Interviewer: How does a small protein grip a surface where charged arginines crowd around hydrophobic side chains? That is the problem posed by this site on a pentapeptide repeat-containing protein from Paenibacillaceae.

The target is: MARLTLFDGRNFQDRRLQIRRRGLAIRNMSAIRFDNDLSSFRLRRGNAANATLVLFSQANYQGSFRVFRGNTAIANLSNFNFNNRTSSLIFILRNLTDAQIRNIQSNARAPRGIAEIRR

The starting 64-residue minibinder is: RRKRYRVRIRTVGSPAQRRRQLREGLRIARPILEAIPDDDEESTEITIVGGDDPNAQEVEFDVD

Computed backbone of the complex, before any changes:
């Protein structure tokens, strides 16, 4: 089963939220009480061929972004200059190119076919 | 499949602390569950842990 595990602390510590689902878009991380709190994560694609996690520095998929593809574990988002900077995210079991991500930002619309927390 | 999702919330401490953590965990889980379309065939599992304690109690909810 594909899953995304979000951690409040570095090195996979402190408060955690594990979501076992094939995808989820979060328009505003405050809706799940994780705004500017994300410090580490684990991304597992399960049986899917691809997985993409995009972290955005502003709500509604705006601002700067960082992209992670495939099975990924990031112990410290400060190595990506993104510690405690995530205000929205997209988790999807498809590849997303940078151009597609910028199009998402231009339209402020999550990819079709995944659940979206719309706050 | 009758169950659409499962929520697991791990709590620690006094009964009052555990109740507070449970309320907080449900508050986190609710917007995720509400985002799932009614016709979604995929089961969803959410686990929320407030801290690292091997003696943490787990509360589990199943909704069909």
């Amino acid at each position: 089963m594909a899953r995304l595990t979000l951690f409040d602390g570095r090195n996979f510590q402190d408060r955690r939220l594990q979501i076992r689902r094939r995808g989820l878009a979060i328009r505003n991380m405050s809706a799940i009480r994780f705004d500017n709190d994300l410090s580490s994560f684990r991304l597992r694609r399960g049986n899917a061929a691809n997985a993409t996690l995009v972290l955005f520095s502003q709500a509604n998929y705006q601002g700067s972004f960082r992209v992670f593809r495939g099975n990924t574990a990031i112990a410290n988002l400060s190595n990506f200059n993104f510690n405690n900077r995530t205000s929205s995210l997209i988790f999807i079991l498809r590849n997303l190119t940078d151009a597609q991500i910028r199009n998402i930002q231009s339209n402020a619309r999550a990819p079709r076919g995944i659940a979206e927390i719309r706050r | 499949r009758r169950k659409r999702y499962r929520v697991r919330i791990r709590t620690v401490g006094s009964p009052a602390q555990r109740r507070r953590q449970l309320r907080e965990g449900l508050r986190i889980a609710r917007p995720i569950l509400e985002a799932i379309p009614d016709d979604d065939e995929e089961s969803t599992e959410i686990t929320i842990v407030g801290g690292d304690d091997p003696n943490a109690q787990e509360v589990e909810f199943d909704v069909d």

Designer: The binder lays its first helix against target Leu17, Ile32 and Ile117, and pairs its second strand with the backbone of target Arg16, Gln18 and Arg20. None of these binders has been made or assayed; structures and binding effects alike are predictions.

Interviewer: What does P31A do to the binder?

Designer: Pro31, in the helix, grazes target Ala31, Ile32 and Ile117. The mutant is predicted to bind far better and becomes the current lead. The alanine only brushes target Ala31 and Ile117, so the likely benefit is a more regular helix, since proline cannot donate a backbone hydrogen bond.

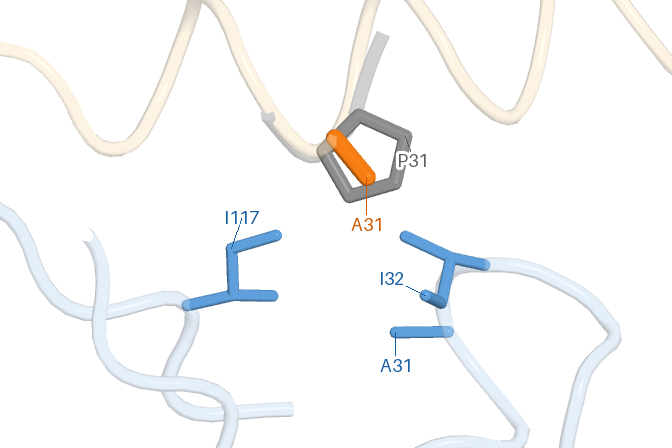
P31A beside target Ala31, Ile32 and Ile117, with the old side chain gray, the new one orange and target residues blue. Dashes in these pictures mark polar contacts in a single prediction; the text goes by what most predictions agree on, which may be fewer bonds.

Interviewer: And I36A?

Designer: Ile36, in the loop after the helix, rests against target Arg21. Predicted affinity decreases sharply, so isoleucine stays. No reliable bound arrangement emerges, perhaps because alanine is too short to support the loop against the arginine.

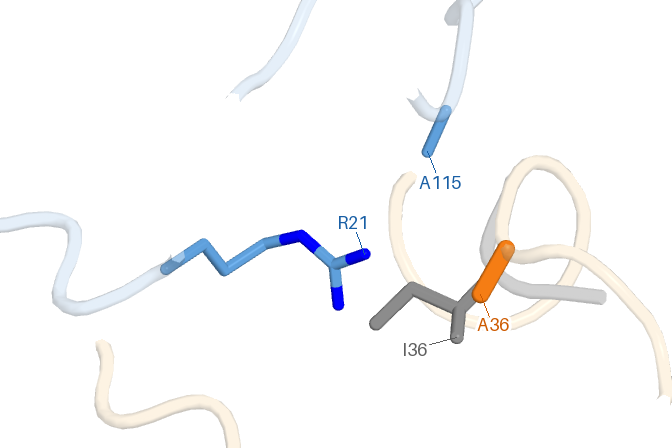
I36A with target Arg21 and Ala115.

Interviewer: What about E34D?

Designer: Glu34, on the helix, forms a salt bridge with target Arg119. Predicted binding is essentially unchanged, and the replacement is not kept. The shorter aspartate loses the bridge, which suggests it contributes little.

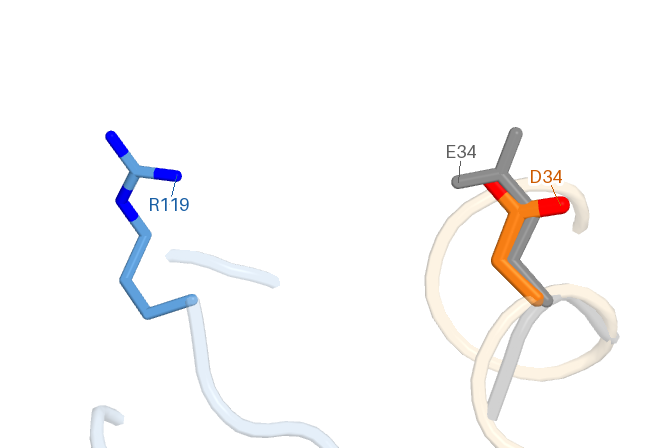
E34D with target Arg119.

Interviewer: How does D52Q fare?

Designer: Loop residue Asp52 lies against target Gln13 and Asp14, hydrogen-bonding to the latter's backbone despite their like charges. The mutant is predicted to bind worse and is dropped. Glutamine still touches Asp14, but losing the hydrogen bond and the Gln13 contact may outweigh any relief from repulsion.

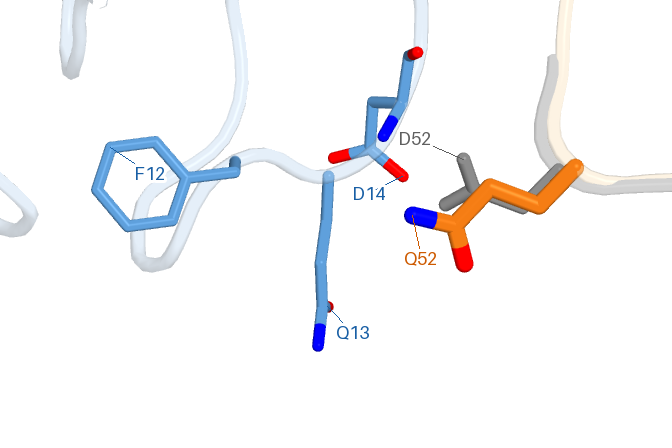
D52Q with target Phe12, Gln13 and Asp14.

Interviewer: What happens with I36W?

Designer: This puts a large ring where Ile36 meets target Arg21. It is computed to be highly unfavorable, and the current lead stands. The mutant has no dependable placement. With both smaller and larger side chains faring poorly, the position appears to need a particular size and shape.

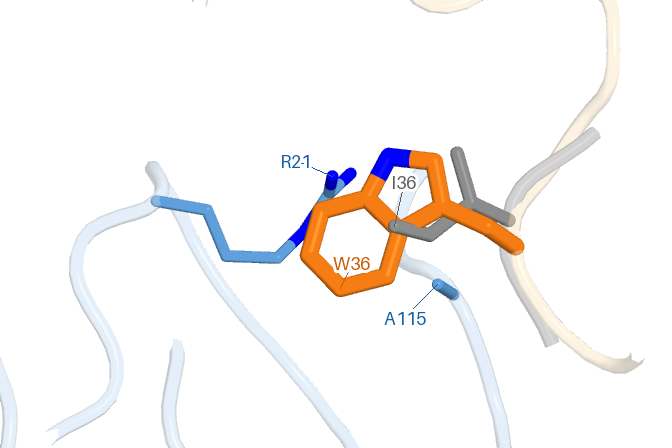
I36W laid onto the earlier design's pose, with target Arg21 and Ala115.

Interviewer: And G50Y?

Designer: Gly50, just past the second strand, only skims target Arg15. Predicted binding is stronger, so Tyr50 joins Ala31 in the current lead. The tyrosine lies against Arg15, and its ring plausibly suits arginine's flat, charged group. Binder Glu24 also switches its salt bridge from target Arg33 to Arg15, while binder Asp52 loses its bond to target Asp14, so the effect may extend beyond the ring.

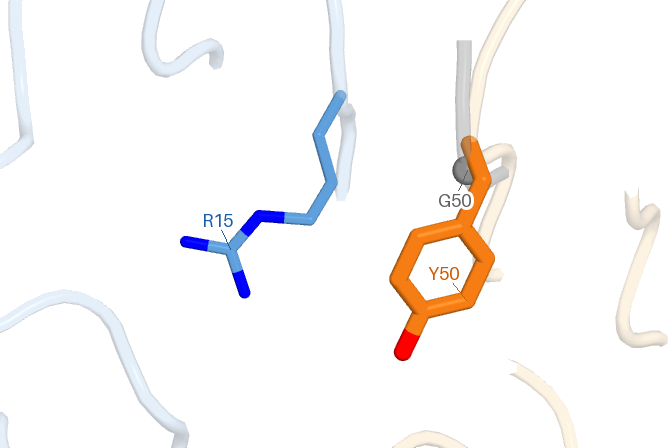
G50Y with target Arg15.

Interviewer: What does D40N/E42Y/I46N/V49L do?

Designer: Loop residues Asp40 and Glu42 form salt bridges with target Arg21. On the strand, Ile46 brushes target Leu17 and Gln18, and Val49 pairs with target Arg16. The combination is predicted to destabilize the complex severely and is discarded. There is no trustworthy pose to inspect. Removing acids beside an arginine could hurt, but no single replacement can be blamed.

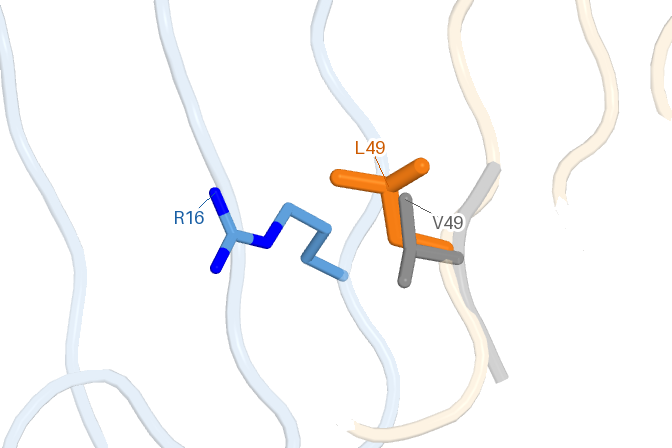
V49L with target Arg16.

Interviewer: How about E24Y/A35K/T44Y/T47Y?

Designer: On the helix, Glu24 contacts target Arg15 and Arg33, and Ala35 sits against target Glu116 and Ile117. On the strand, Thr44 hydrogen-bonds to target Arg21, and Thr47 pairs with target Gln18. Predicted binding is far weaker, so none is kept. The binding mode becomes uncertain; crowding and lost polar contacts are both possible causes.

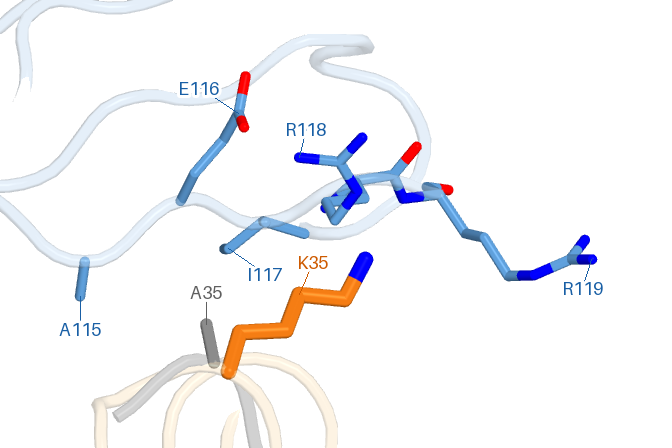
A35K laid onto the earlier design's pose, with target Ala115 through Arg119.

Interviewer: What does E34D do now that Tyr50 is present?

Designer: Here Glu34 has no persistent partner on the target. Predicted affinity stays about level, and glutamate remains. Aspartate finds no partner either, consistent with a peripheral position.

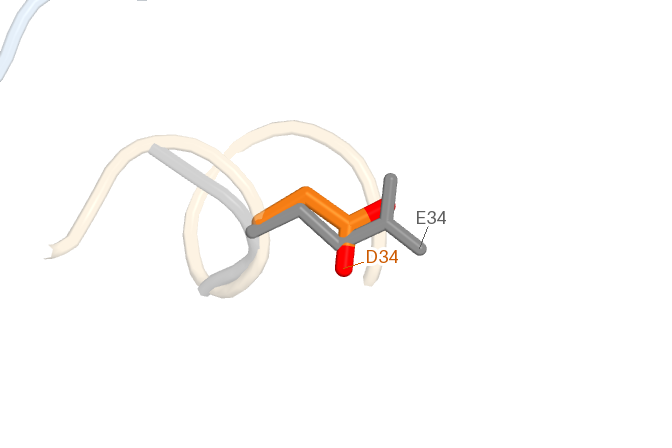
E34D, with no target residue near enough to draw.

Interviewer: And L26I?

Designer: Leu26 is a helix residue without lasting target contact. The replacement is computed to be roughly neutral and is not adopted. Isoleucine also stays off the interface, and the binder presumably accommodates either isomer.

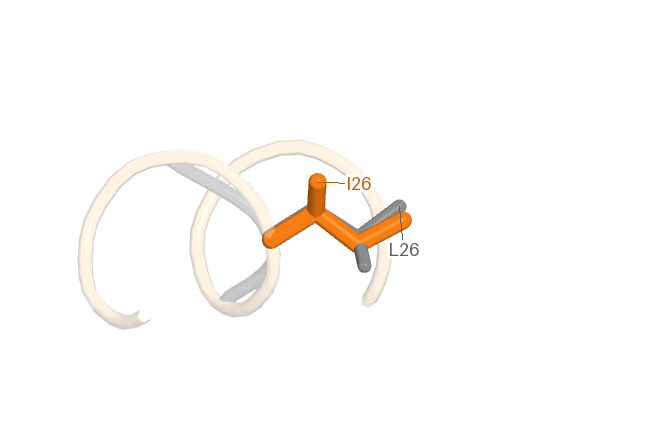
L26I, with no target residue within drawing range.

Interviewer: What comes of R27A/R30E/S43E/I46V?

Designer: On the helix, Arg27 sits near the like-charged target Arg33, while Arg30 has no regular contact. Loop residue Ser43 grazes target Arg20, and Ile46 grazes target Leu17 and Gln18. This mutant is predicted to stabilize the complex, and all four replacements enter the current lead.

Ala27 lightly touches target Ala31 and Arg33, while the other replaced positions keep their contact patterns. Binder Ala31 settles against target Ala31, though binder Ile32 loses its packing with target Leu17 and Ile117. A less positive binder probably suits this arginine-rich surface, but the contributions cannot be separated.

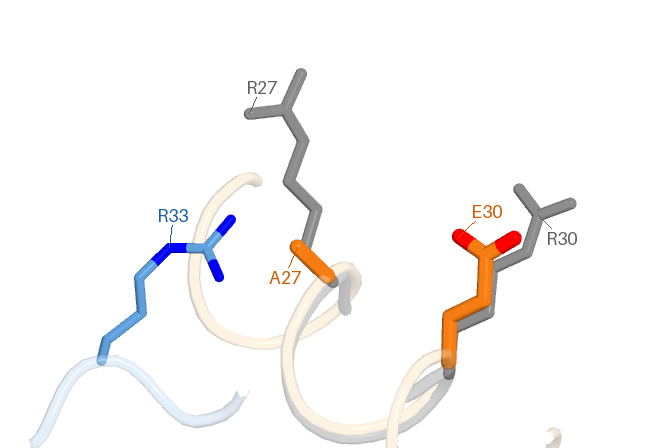
R27A/R30E with target Arg33.

Interviewer: And E24K/I36W/D40E/V49W?

Designer: Glu24 bridges to target Arg15, Ile36 and Asp40 engage target Arg21, and Val49 lies along target Arg16. Predicted affinity decreases greatly, leaving the current lead in place. No convincing complex emerges. I36W was already damaging alone and may be enough, though lysine near target Arg15 could add repulsion.

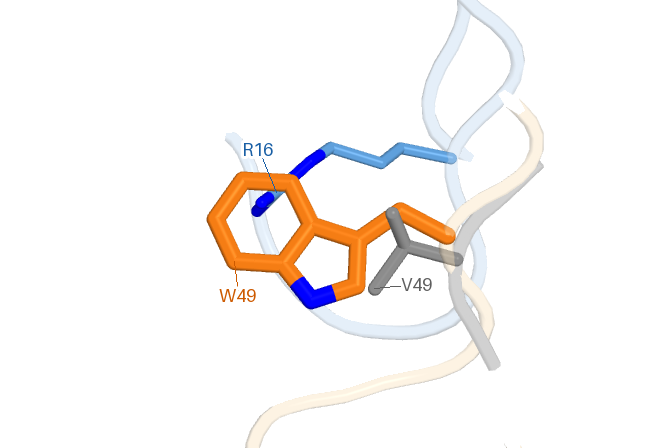
V49W laid onto the earlier design's pose, with target Arg16.

Interviewer: How does R2H/Q17E/A27R/E42P compare?

Designer: Arg2, in a loop, and Gln17, in the helix, lack stable target contacts, and Ala27 brushes target Ala31 and Arg33. Glu42 bridges to target Arg21, hydrogen-bonds to the backbone of target Arg22 and lies against both. The mutant is predicted to bind worse and is set aside. None of the new residues holds a contact, although binder Glu41 now reaches target Arg22. Losing Glu42 or restoring the charge of Arg27 could be responsible.

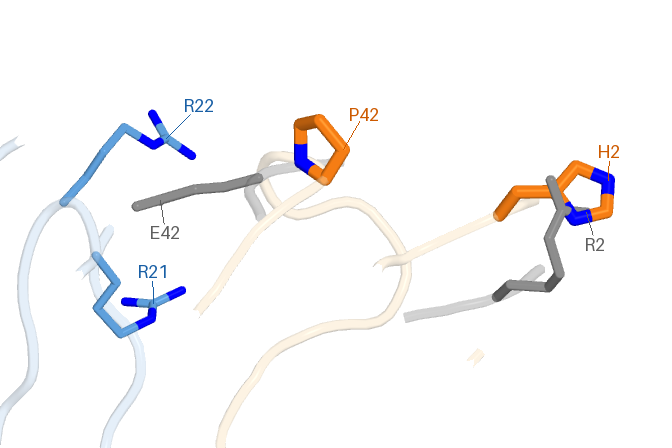
R2H/E42P with target Arg21 and Arg22.

Interviewer: What about Q17E alone?

Designer: Gln17 has no steady partner on the target. Predicted binding hardly moves, so glutamine stays. Glutamate likewise makes no contact. The bridge from binder Glu34 to target Arg119 reappears, again with little apparent value.

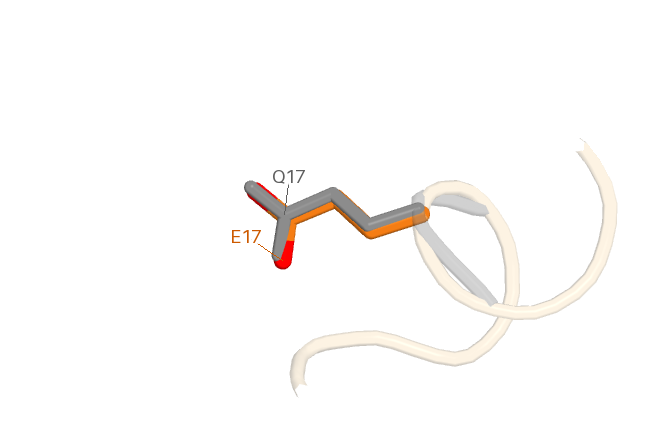
Q17E, with no target residue close enough to show.

Interviewer: And E42P alone?

Designer: This removes the glutamate that engages target Arg21 and Arg22. It is computed to be unfavorable and is not retained. Proline holds neither arginine, and new packing of binder Ile32 against target Leu24 and Ile117 does not compensate. The lost contacts probably matter, though proline may also distort the loop.

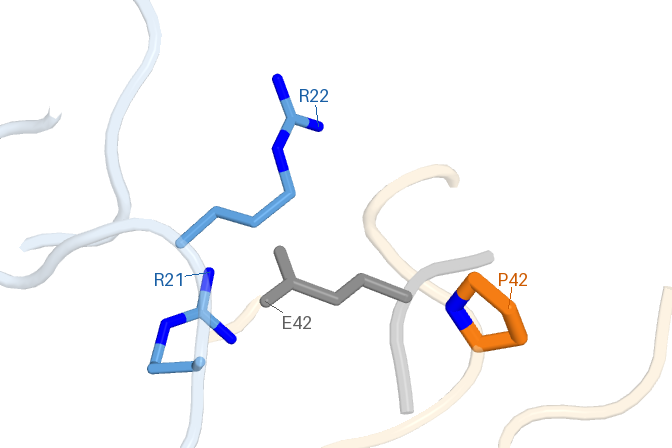
E42P with target Arg21 and Arg22.

Interviewer: What does R2H do by itself?

Designer: Arg2 lies near the binder's amino terminus, off the interface. Predicted affinity is about the same, and the current lead is unchanged. Histidine gains no contact, which points away from R2H as the cause of the combined mutant's decline.

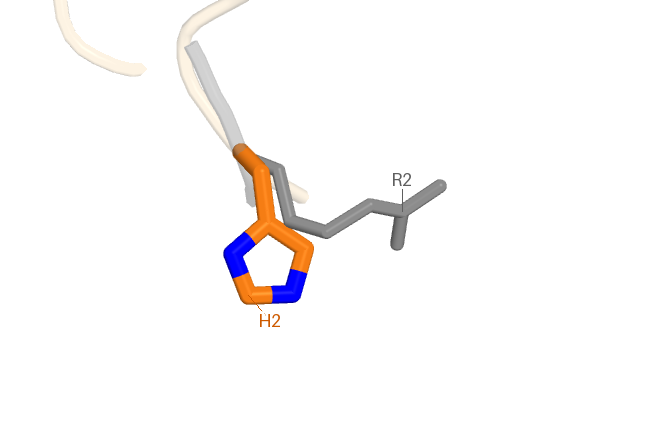
R2H, with no target residue near enough to appear.

Interviewer: How about I28V/A35Q/I36S/V46R?

Designer: Helix residue Ile28 nestles against target Leu17, Ile32 and Arg33. Ala35 meets target Glu116 and Ile117, Ile36 meets target Arg21, and Val46 skims target Leu17 and Gln18. The mutant is predicted to bind far worse and is rejected. Its placement is unresolved. Shrinking nonpolar side chains or making them polar plausibly undermines packing, but their separate effects are unknown.

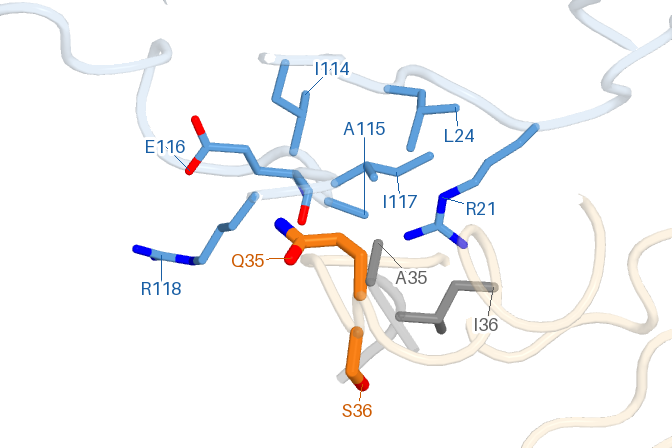
A35Q/I36S laid onto the earlier design's pose, with target residues including Arg21, Leu24, Glu116 and Ile117.

Interviewer: And I28Y?

Designer: This replaces only the isoleucine touching target Leu17, Ile32 and Arg33. Predicted binding is much weaker, so Ile28 stays. Tyrosine keeps target Ile32 and Arg33 but loses Leu17, and binder Ala31 and Ile32 lose their packing against target Ala31 and Ile32, respectively. The ring probably wedges the helix away.

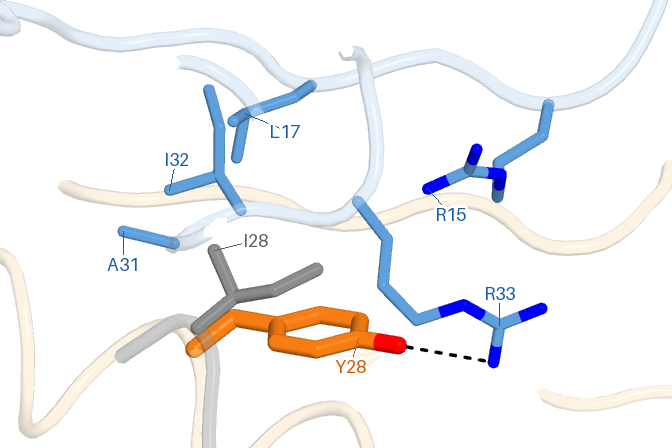
I28Y with target Arg15, Leu17, Ala31, Ile32 and Arg33.

Interviewer: Which design comes out best overall?

Designer: The one carrying R27A/R30E/P31A/S43E/I46V/G50Y. It is predicted to bind far better than the start, with a confidently modelled interface.

Its sequence is: RRKRYRVRIRTVGSPAQRRRQLREGLAIAEAILEAIPDDDEEETEVTIVYGDDPNAQEVEFDVD

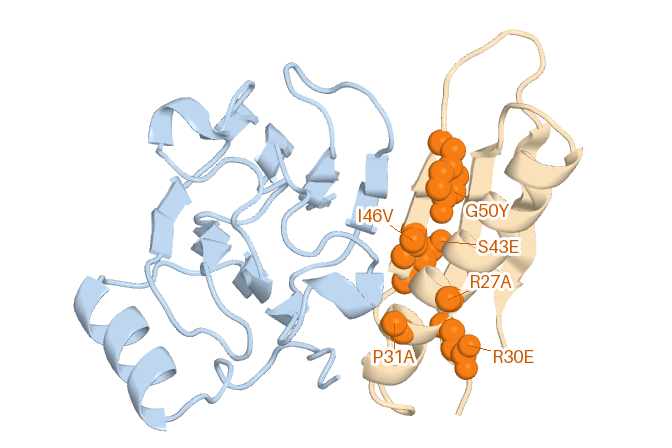
The final complex, with the target pale blue, the binder pale orange and side chains that differ from the start as orange spheres.

Interviewer: What does this target want from a binder?

Designer: The predictions favor a helix with compact nonpolar side chains, Ile28, Ala31, Ile32 and Ala35, over the target's hydrophobic patch. Beside it, binder Glu45, Thr47 and Val49 pair with the target's strand backbone, though their side-chain preferences are not isolated.

They also favor partners for the arginines. Binder Ile36, Asp40, Glu42 and Thr44 surround target Arg21, aromatic Tyr50 and acidic Glu24 meet target Arg15, and Glu45 and Asp52 bridge to target Arg20 and Arg16. Less positive charge on the helix may help, while the replacements at binder positions 2, 17, 26 and 34 make little difference.

The predictions argue against proline at binder position 31 or 42, a bulky ring at 28, glutamine for Asp52, and a much smaller or larger side chain in place of Ile36.